# A nanobody against a tetratricopeptide repeat protein

A lone arginine stands out among the aromatic, aliphatic and polar side chains of one largely helical site on a tetratricopeptide repeat protein from Alphaproteobacteria. The binder designed against this site was a nanobody of 126 residues.

Target sequence, possibly one domain of the protein: MKENKLVKVDKLIRERKIDEAQFELSKLGSEFYKNPEYLYLRGKIFYLNKLYYLAIDTLLIALEFEQNNKNYNLIAEIYDVLGNKELSKKFLNFNSRLMAANSLKDELSGIYRKNH

Starting nanobody: QVQLQESGGGLVQAGGSLTLSCAVSGLTFKRYNFGWFRQAPGKEREFVAAIIVVDGLKYYTDSVKGRFTISRDNAKNTVFLQMNSLKPEDTAVYYCAANPLKDWFGVVHPDGMDYWGQGTQVTVSS

In silico complex, binder last:
């Protein structure tokens, strides 16, 4: 149910219907305010409206609830647009660490299943 | 001290018009989004209209599109709701509300608003 509403917003963004995506996301109540996907979409729409520091702040809040590669990637992209290569690189590095950690978890899960 | 004070409500016949005003003080008017919400007896407070500080974007609930217009006057620190073609279903207490730019995506839902007025009654008779 909640995911269906967020999928609709994401689809509207992919279709370049940003104003519609903004309005649909704005209809959602407080049950979404701590949802990491909701916060990612807010940050994405802020970014598409060139509200770069609001986008970064929103994406950082999303990371407080769940670490996620797409949030790190988008923050890095925003800092690159802002001309801050050092911070862009730092956030790409956080993304790489998360990908490496997830790959290790998958390998360990596979080893455990094979030994059963 | 932030204050939002609504005025302009009253009794009007169906098909009539009213203009609601919301006088705002105690905040930097240009940095805030504003909305109008309404609450009929026994119902939850619902979204009517919002005006967003970014590019002056305006949102309306479906039932008022084409009949209501939200606007703002930065020189007077005042938000307006022009209500035309009023229907009995529009009868409610109307509230002005505000939130800062960072909470832009909260203007359509009551949970997203930081400051509220006391409300003004609008009654539309048959």
């Amino acid at each position: 149910m909640k995911e269906n509403k967020l999928v609709k917003v994401d689809k509207l963004i992919r279709e370049r219907k940003i104003d519609e995506a903004q309005f649909e996301l704005s209809k959602l109540g407080s049950e979404f305010y701590k949802n990491p996907e909701y916060l990612y979409l807010r940050g994405k729409i802020f970014y598409l409206n060139k509200l770069y520091y609001l986008a970064i702040d929103t994406l950082l809040i999303a990371l407080e609830f769940e670490q996620n590669n797409k949030n790190y990637n988008l923050i890095a992209e925003i800092y690159d647009v802002l001309g801050n290569k050092e911070l862009s690189k730092k956030f790409l590095n956080f993304n790489s660490r998360l990908m490496a950690a997830n790959s290790l978890k998958d390998e360990l899960s596979g080893i455990y299943r094979k030994n059963h | 001290q932030v204050q939002l004070q609504e005025s302009g409500g009253g009794l009007v016949q169906a098909g009539g018009s009213l203009t609601l005003s919301c006088a705002v003080s105690g905040l930097t008017f240009k940095r805030y989004n504003f909305g109008w919400f309404r609450q009929a007896p026994g119902k939850e407070r619902e979204f009517v209209a919002a005006i967003i500080v970014v590019d002056g974007l305006k949102y309306y609930t479906d039932s008022v599109k084409g009949r209501f217009t939200i606007s703002r006057d930065n020189a007077k620190n005042t938000v307006f709701l022009q209500m035309n073609s009023l229907k009995p279903e529009d009868t409610a207490v109307y509230y002005c509300a505000a939130n800062p730019l960072k909470d832009w995506f909260g203007v359509v839902h009551p949970d997203g608003m930081d400051y509220w007025g006391q409300g003004t009654q609008v009654t539309v008779s048959s």

All structures and binding effects described here were predicted by computer, and none was measured. Residues are numbered sequentially along each chain, without an antibody numbering scheme. Each round made substitutions in the working design, the best nanobody so far, and was compared with it. The starting nanobody had no reliably predicted placement on the target.

## Round 1: V108T

Threonine replaced the binder's V108 in CDR3, which had no assignable contacts yet. The variant scored below the working design. It kept the branched shape of valine and added a hydroxyl, but its placement remained uncertain, so no contact explained the decline.

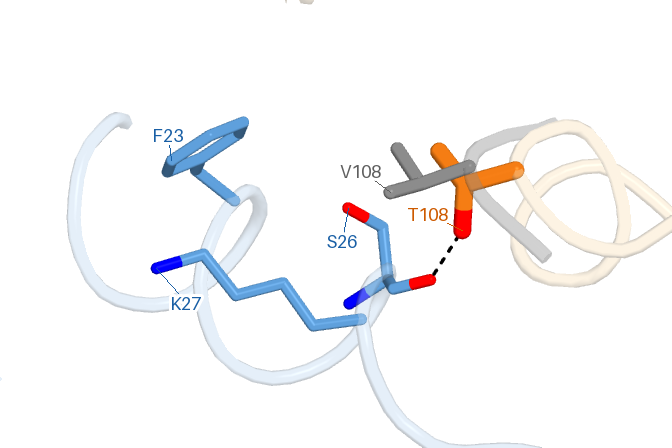
V108T is shown near target F23, S26 and K27, with the old side chain gray, the new one orange and target residues blue. In every panel, a dashed line is a polar contact in that particular model; the text counts only contacts that most of the models share.

## Round 2: V108Y

The same valine, still without known partners, became a much larger tyrosine. This design scored below the starting nanobody. The aromatic ring brought no dependable binding mode, leaving the cause open.

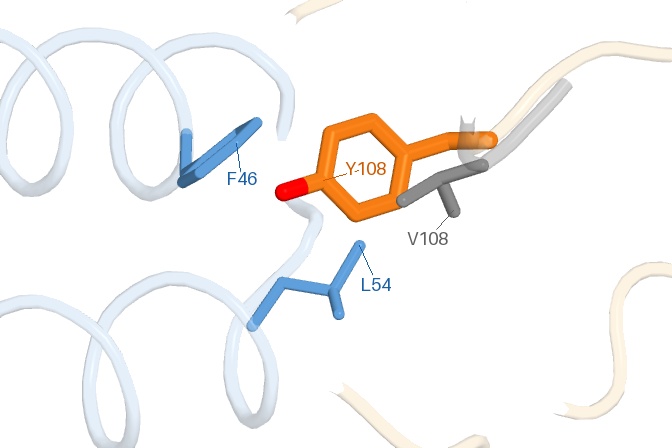
V108Y is shown near target F46 and L54, with the old binder laid onto the new pose.

## Round 3: G106A/V108T

The threonine substitution was paired with alanine in place of G106, another CDR3 residue without established contacts. Together they scored below the working design. Alanine restricts a backbone more than glycine does, but with the complex unresolved, its effect could not be traced.

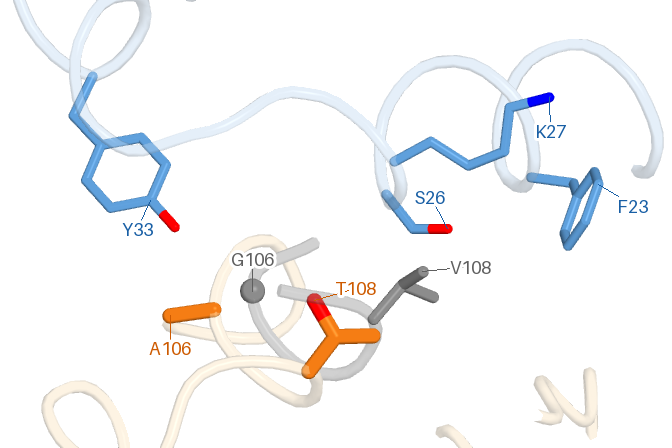
G106A/V108T is shown with target F23, S26, K27 and Y33.

## Round 4: W104R

Arginine replaced the binder's W104, a bulky CDR3 residue whose partners were likewise unknown. The variant scored above the starting nanobody and became the working design.

The nanobody now had a credible placement. R104 hydrogen-bonded to the target's Q22 and lay against F46 and L51. Arginine probably suited this mixed surface because its flexible carbon stem can cover hydrophobic groups while its charged tip reaches polar partners or water. Removing the rigid tryptophan may also have helped.

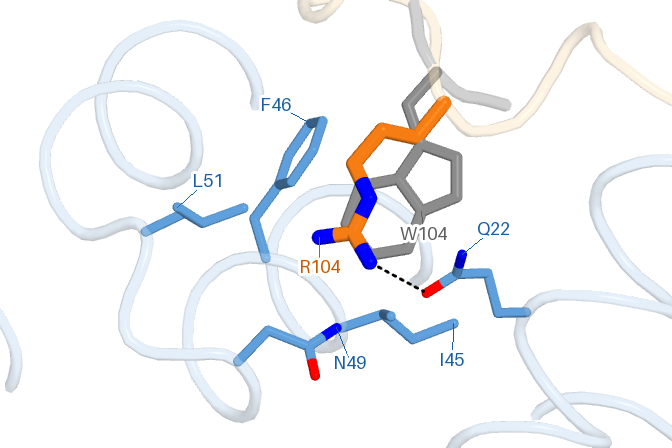
W104R is shown with target Q22, I45, F46, N49 and L51.

## Round 5: V108Q

Glutamine replaced V108, which in the working design rested against the target's F23, S26 and K27. The result scored far below that design, and the predicted placement became unreliable. A longer, polar side chain may have fitted poorly where the loop ran close to the target helix.

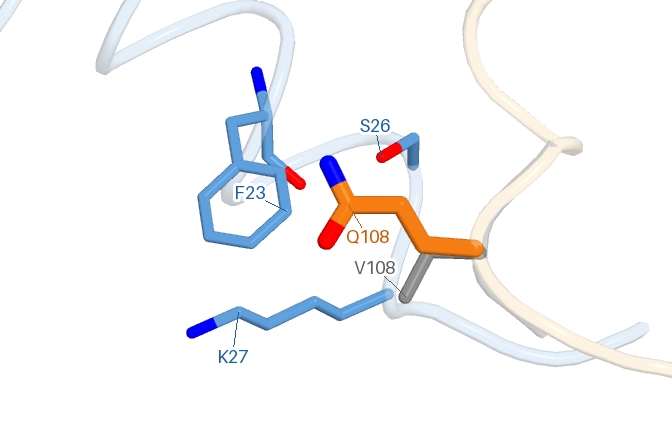
V108Q is shown near target F23, S26 and K27, with the variant laid onto the earlier design's pose.

## Round 6: K102R/H109G

Two CDR3 residues changed, lysine to arginine and histidine to glycine. The backbone of the binder's K102 had hydrogen-bonded to the target's R42, while H109 had made a backbone-to-backbone hydrogen bond with S26 and touched K27, L28 and G29.

This pair scored far below the working design, with no trustworthy binding mode. Glycine would remove the ring's packing and loosen the loop, although the lysine substitution could also have contributed.

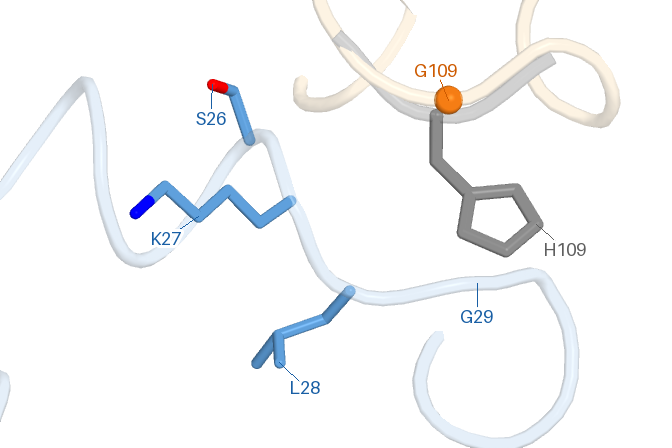
H109G is shown near target S26, K27, L28 and G29, with the variant laid onto the earlier design's pose.

## Round 7: H109V

Valine alone replaced H109, the binder residue covering the target's S26 to G29, where a helix gives way to a loop. The variant fell far below the working design and could not be placed with confidence. A short, branched side chain presumably could not reproduce the fit of the flat, polar imidazole ring.

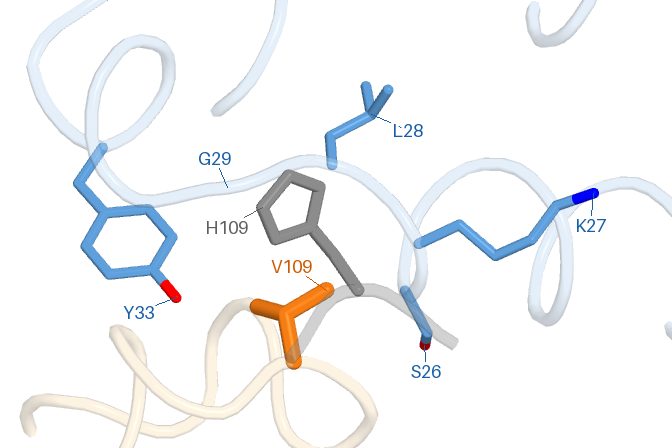
H109V is shown with target S26, K27, L28, G29 and Y33.

## Round 8: F105N

Asparagine took the place of F105 in CDR3, whose ring had packed against the target's Q22, L25, R42, I45 and F46. The substitution scored far below the working design, and the complex lost its definition. A small amide would probably leave this largely hydrophobic pocket underfilled and be costly to strip of water.

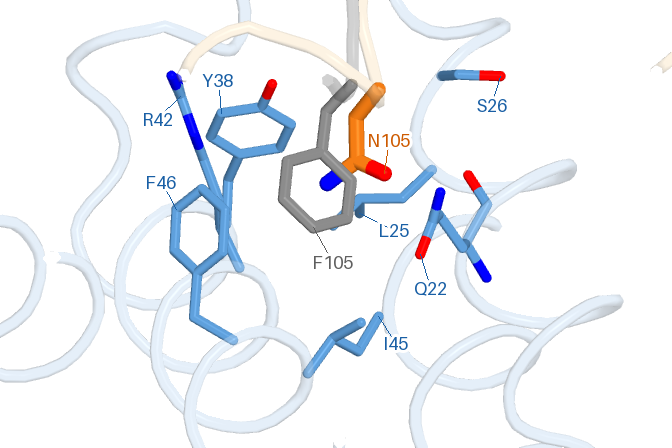
F105N is shown near target Q22, L25, S26, Y38, R42, I45 and F46, with the variant laid onto the earlier design's pose.

## Round 9: Y59H

In CDR2, histidine replaced Y59, which had hydrogen-bonded to the target's Q22 and leaned on F23. The histidine design scored below the working design. Its placement was uncertain, perhaps because the shorter side chain could not provide both the reach of the tyrosine hydroxyl and its aromatic packing.

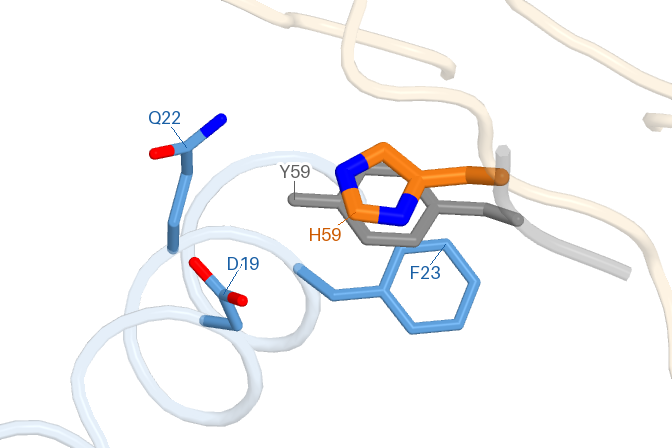
Y59H is shown with target D19, Q22 and F23.

## Round 10: D103Y/G112S

Tyrosine and serine entered CDR3 together. The binder's D103 had formed a salt bridge with the target's R42, and the backbone of G112 had hydrogen-bonded to Y33.

The combination scored far below the working design and gave no convincing complex. Tyrosine removed the charge that complemented R42, and serine added a side chain where there had been none. Either change might have been responsible.

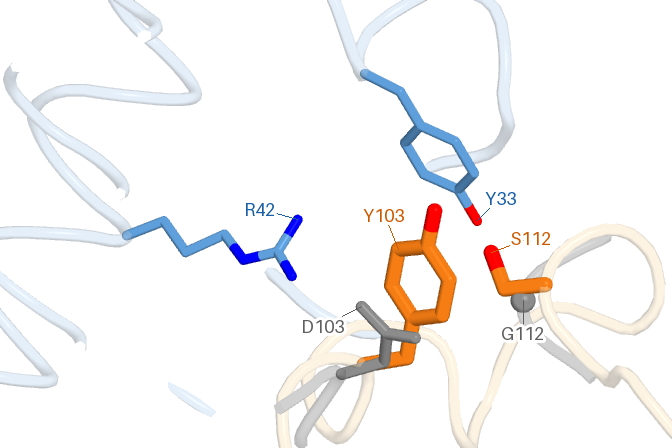
D103Y/G112S is shown near target Y33 and R42, with the variant laid onto the earlier design's pose.

## Round 11: G112E

Glutamate alone replaced G112, the binder's backbone contact with the target's Y33. It scored far below the working design, leaving the binding mode unresolved. The loop may have needed the small size or backbone freedom of glycine to approach the tyrosine.

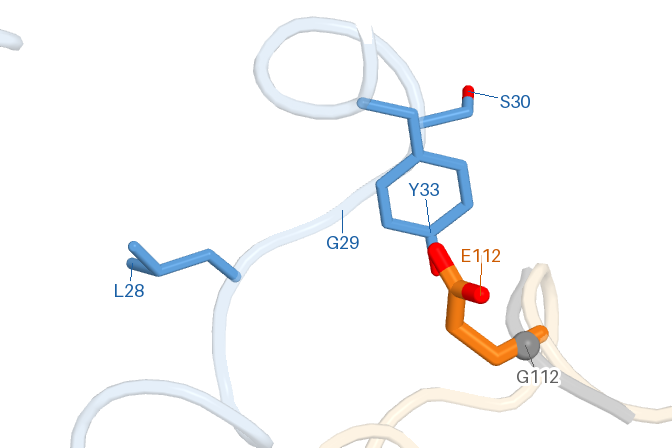
G112E is shown near target L28, G29, S30 and Y33, with the variant laid onto the earlier design's pose.

## Round 12: V108W

Tryptophan replaced the binder's V108 against the target's F23, S26 and K27. The variant landed far below the working design and lacked a reliable placement. As with glutamine, the likely difficulty was too little room beside the helix, however attractive an aromatic contact with F23 might seem.

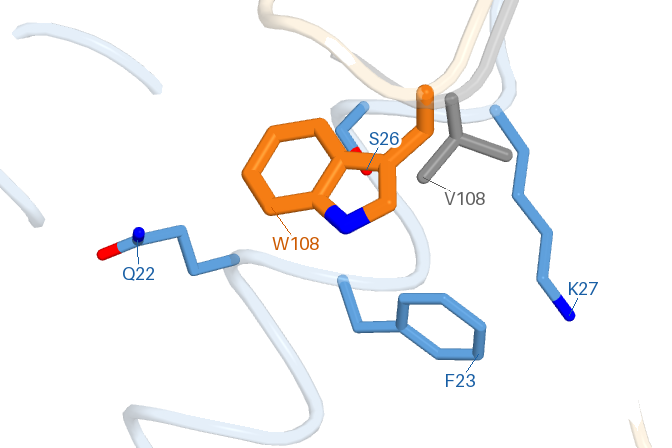
V108W is shown near target Q22, F23, S26 and K27, with the variant laid onto the earlier design's pose.

## Round 13: G106R/V108A

Arginine replaced G106, which had made no consistent contact with the target, and alanine replaced V108 beside the target's F23, S26 and K27. The pair scored far above the working design and was carried forward.

R106 packed against the target's Y33, though it also brought its positive charge close to R42. A108 kept all of the valine's partners and added a backbone-to-backbone hydrogen bond with S26. The smaller side chain may have let the loop settle closer, while arginine covered additional surface that offset any repulsion. Neither substitution was tested alone, so the gain belonged to the pair.

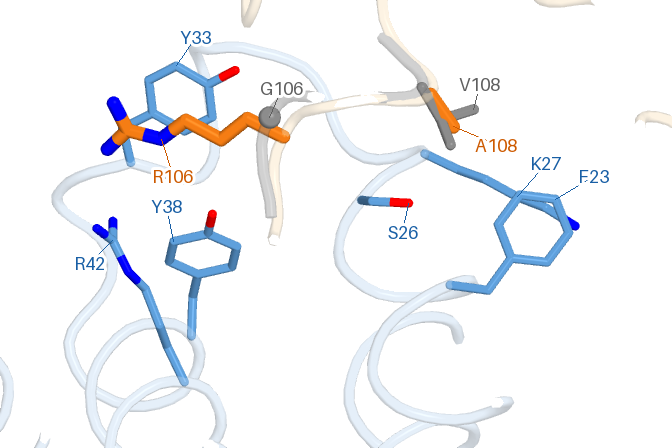
G106R/V108A is shown with target F23, S26, K27, Y33, Y38 and R42.

## Round 14: L57N/G112L

Asparagine replaced L57 in CDR2, which had rested on the target's D19, and leucine replaced G112, whose backbone had bonded to Y33. This variant scored far below the new working design, and its position on the target was doubtful. The result fitted a need for glycine at 112, but the effect of L57N could not be separated.

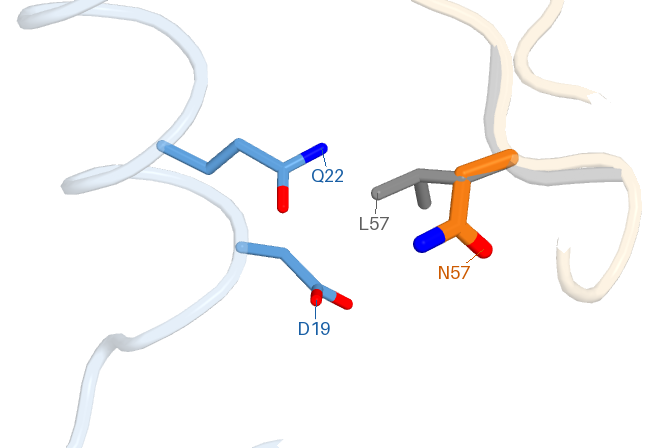
L57N is shown near target D19 and Q22, with the variant laid onto the earlier design's pose.

## Round 15: G112M

Flexible, uncharged methionine replaced the binder's G112 next to the target's Y33. The design scored far below the working design and had no dependable placement. Since an acidic and a hydrophobic residue had each fared badly alone, the problem was probably the loss of glycine itself.

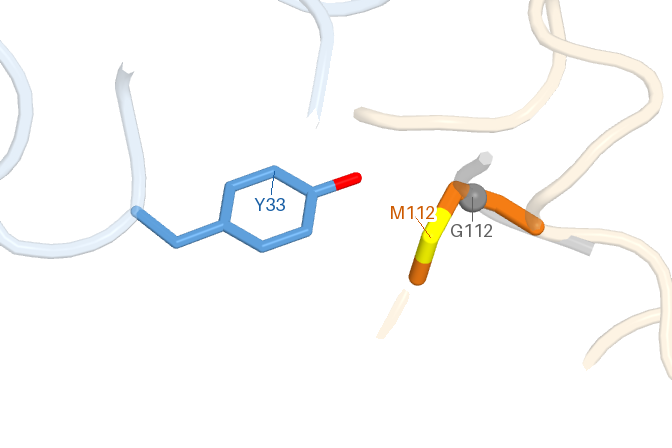
G112M is shown with target Y33.

## Round 16: R104K

Lysine replaced the binder's R104, which at this stage hydrogen-bonded to the target's Q22 and packed against F46. The variant scored about level with the working design, and arginine was retained.

K104 kept the F46 contact without the hydrogen bond. That bond therefore seemed dispensable, and the long stem and positive tip common to both residues may have been sufficient.

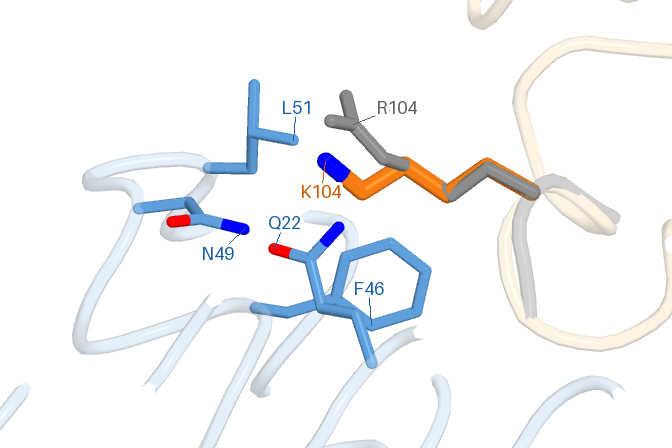
R104K is shown with target Q22, F46, N49 and L51.

## Round 17: F105L

Leucine replaced the binder's F105, which now touched the target's Q22, R42, I45 and F46 and shared a backbone hydrogen bond with S26. The substitution scored above the working design and was adopted.

L105 kept those packing partners and also reached L25, although the S26 bond was no longer seen. Leucine's branched shape may have fitted the pocket better than a flat ring while preserving the hydrophobic character that asparagine lacked.

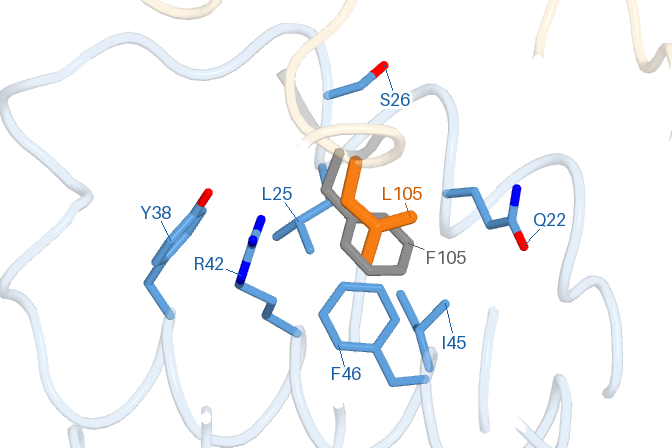
F105L is shown with target Q22, L25, S26, Y38, R42, I45 and F46.

## Round 18: L105F/H109F

Phenylalanine replaced both L105, in the pocket of the target's Q22, L25, R42, I45 and F46, and H109, which had bonded to the S26 backbone and covered K27 to G29. The variant scored far below the working design, with no credible placement.

Restoring F105 recreated the well-defined round 13 design apart from H109F, so the lost placement pointed to that substitution. Histidine's smaller size or polarity evidently mattered beyond simply providing a ring.

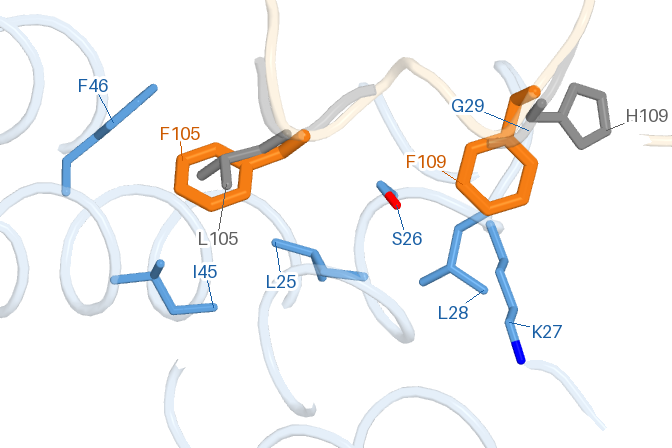
L105F/H109F is shown near target L25, S26, K27, L28, G29, I45 and F46, with the variant laid onto the earlier design's pose.

## The final design: W104R/F105L/G106R/V108A

The round 17 design was the best overall. It scored far above the starting nanobody and had a confidently predicted interface.

Final nanobody: QVQLQESGGGLVQAGGSLTLSCAVSGLTFKRYNFGWFRQAPGKEREFVAAIIVVDGLKYYTDSVKGRFTISRDNAKNTVFLQMNSLKPEDTAVYYCAANPLKDRLRVAHPDGMDYWGQGTQVTVSS

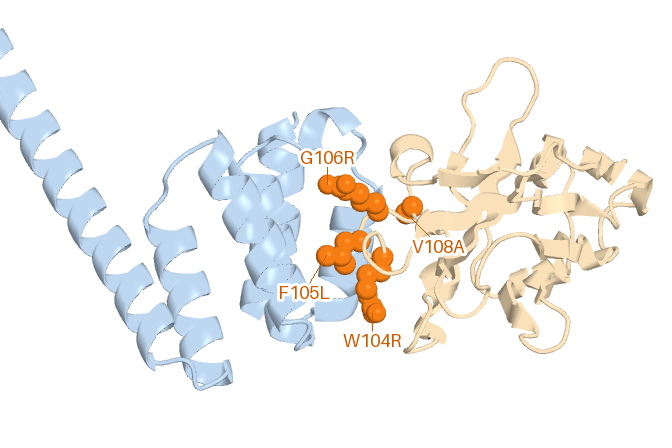
The whole final complex is shown with the target pale blue, the binder pale orange and side chains that differ from the start as orange spheres.

## What this target wants from a binder

The predictions favored an interface carried mainly by CDR3. Binder position 105 called for a hydrophobic side chain, preferably leucine, in the pocket around the target's L25, I45 and F46. Position 104 accepted arginine or lysine over F46. Arginine at 106 and alanine at 108 were favored together, with R106 finally packing on the target's Y33 and R42 and hydrogen-bonding to Y38, and A108 meeting the backbone of S26.

The models also favored keeping the binder's H109 against the target's S26 to G29, G112 beside Y33, and Y59 against Q22 and F23, where it also bonded to the D19 backbone. The binder's K102 and D103 engaged the target's R42, and L57 touched D19, but none was changed alone. Framework F47 on the target's F23 and binder D111, hydrogen-bonded to S30 though close to the like-charged E31, went untested.

The predictions disfavored bulky or polar residues at 108, a small polar residue at 105, histidine at 59, and every replacement tried for H109 or G112.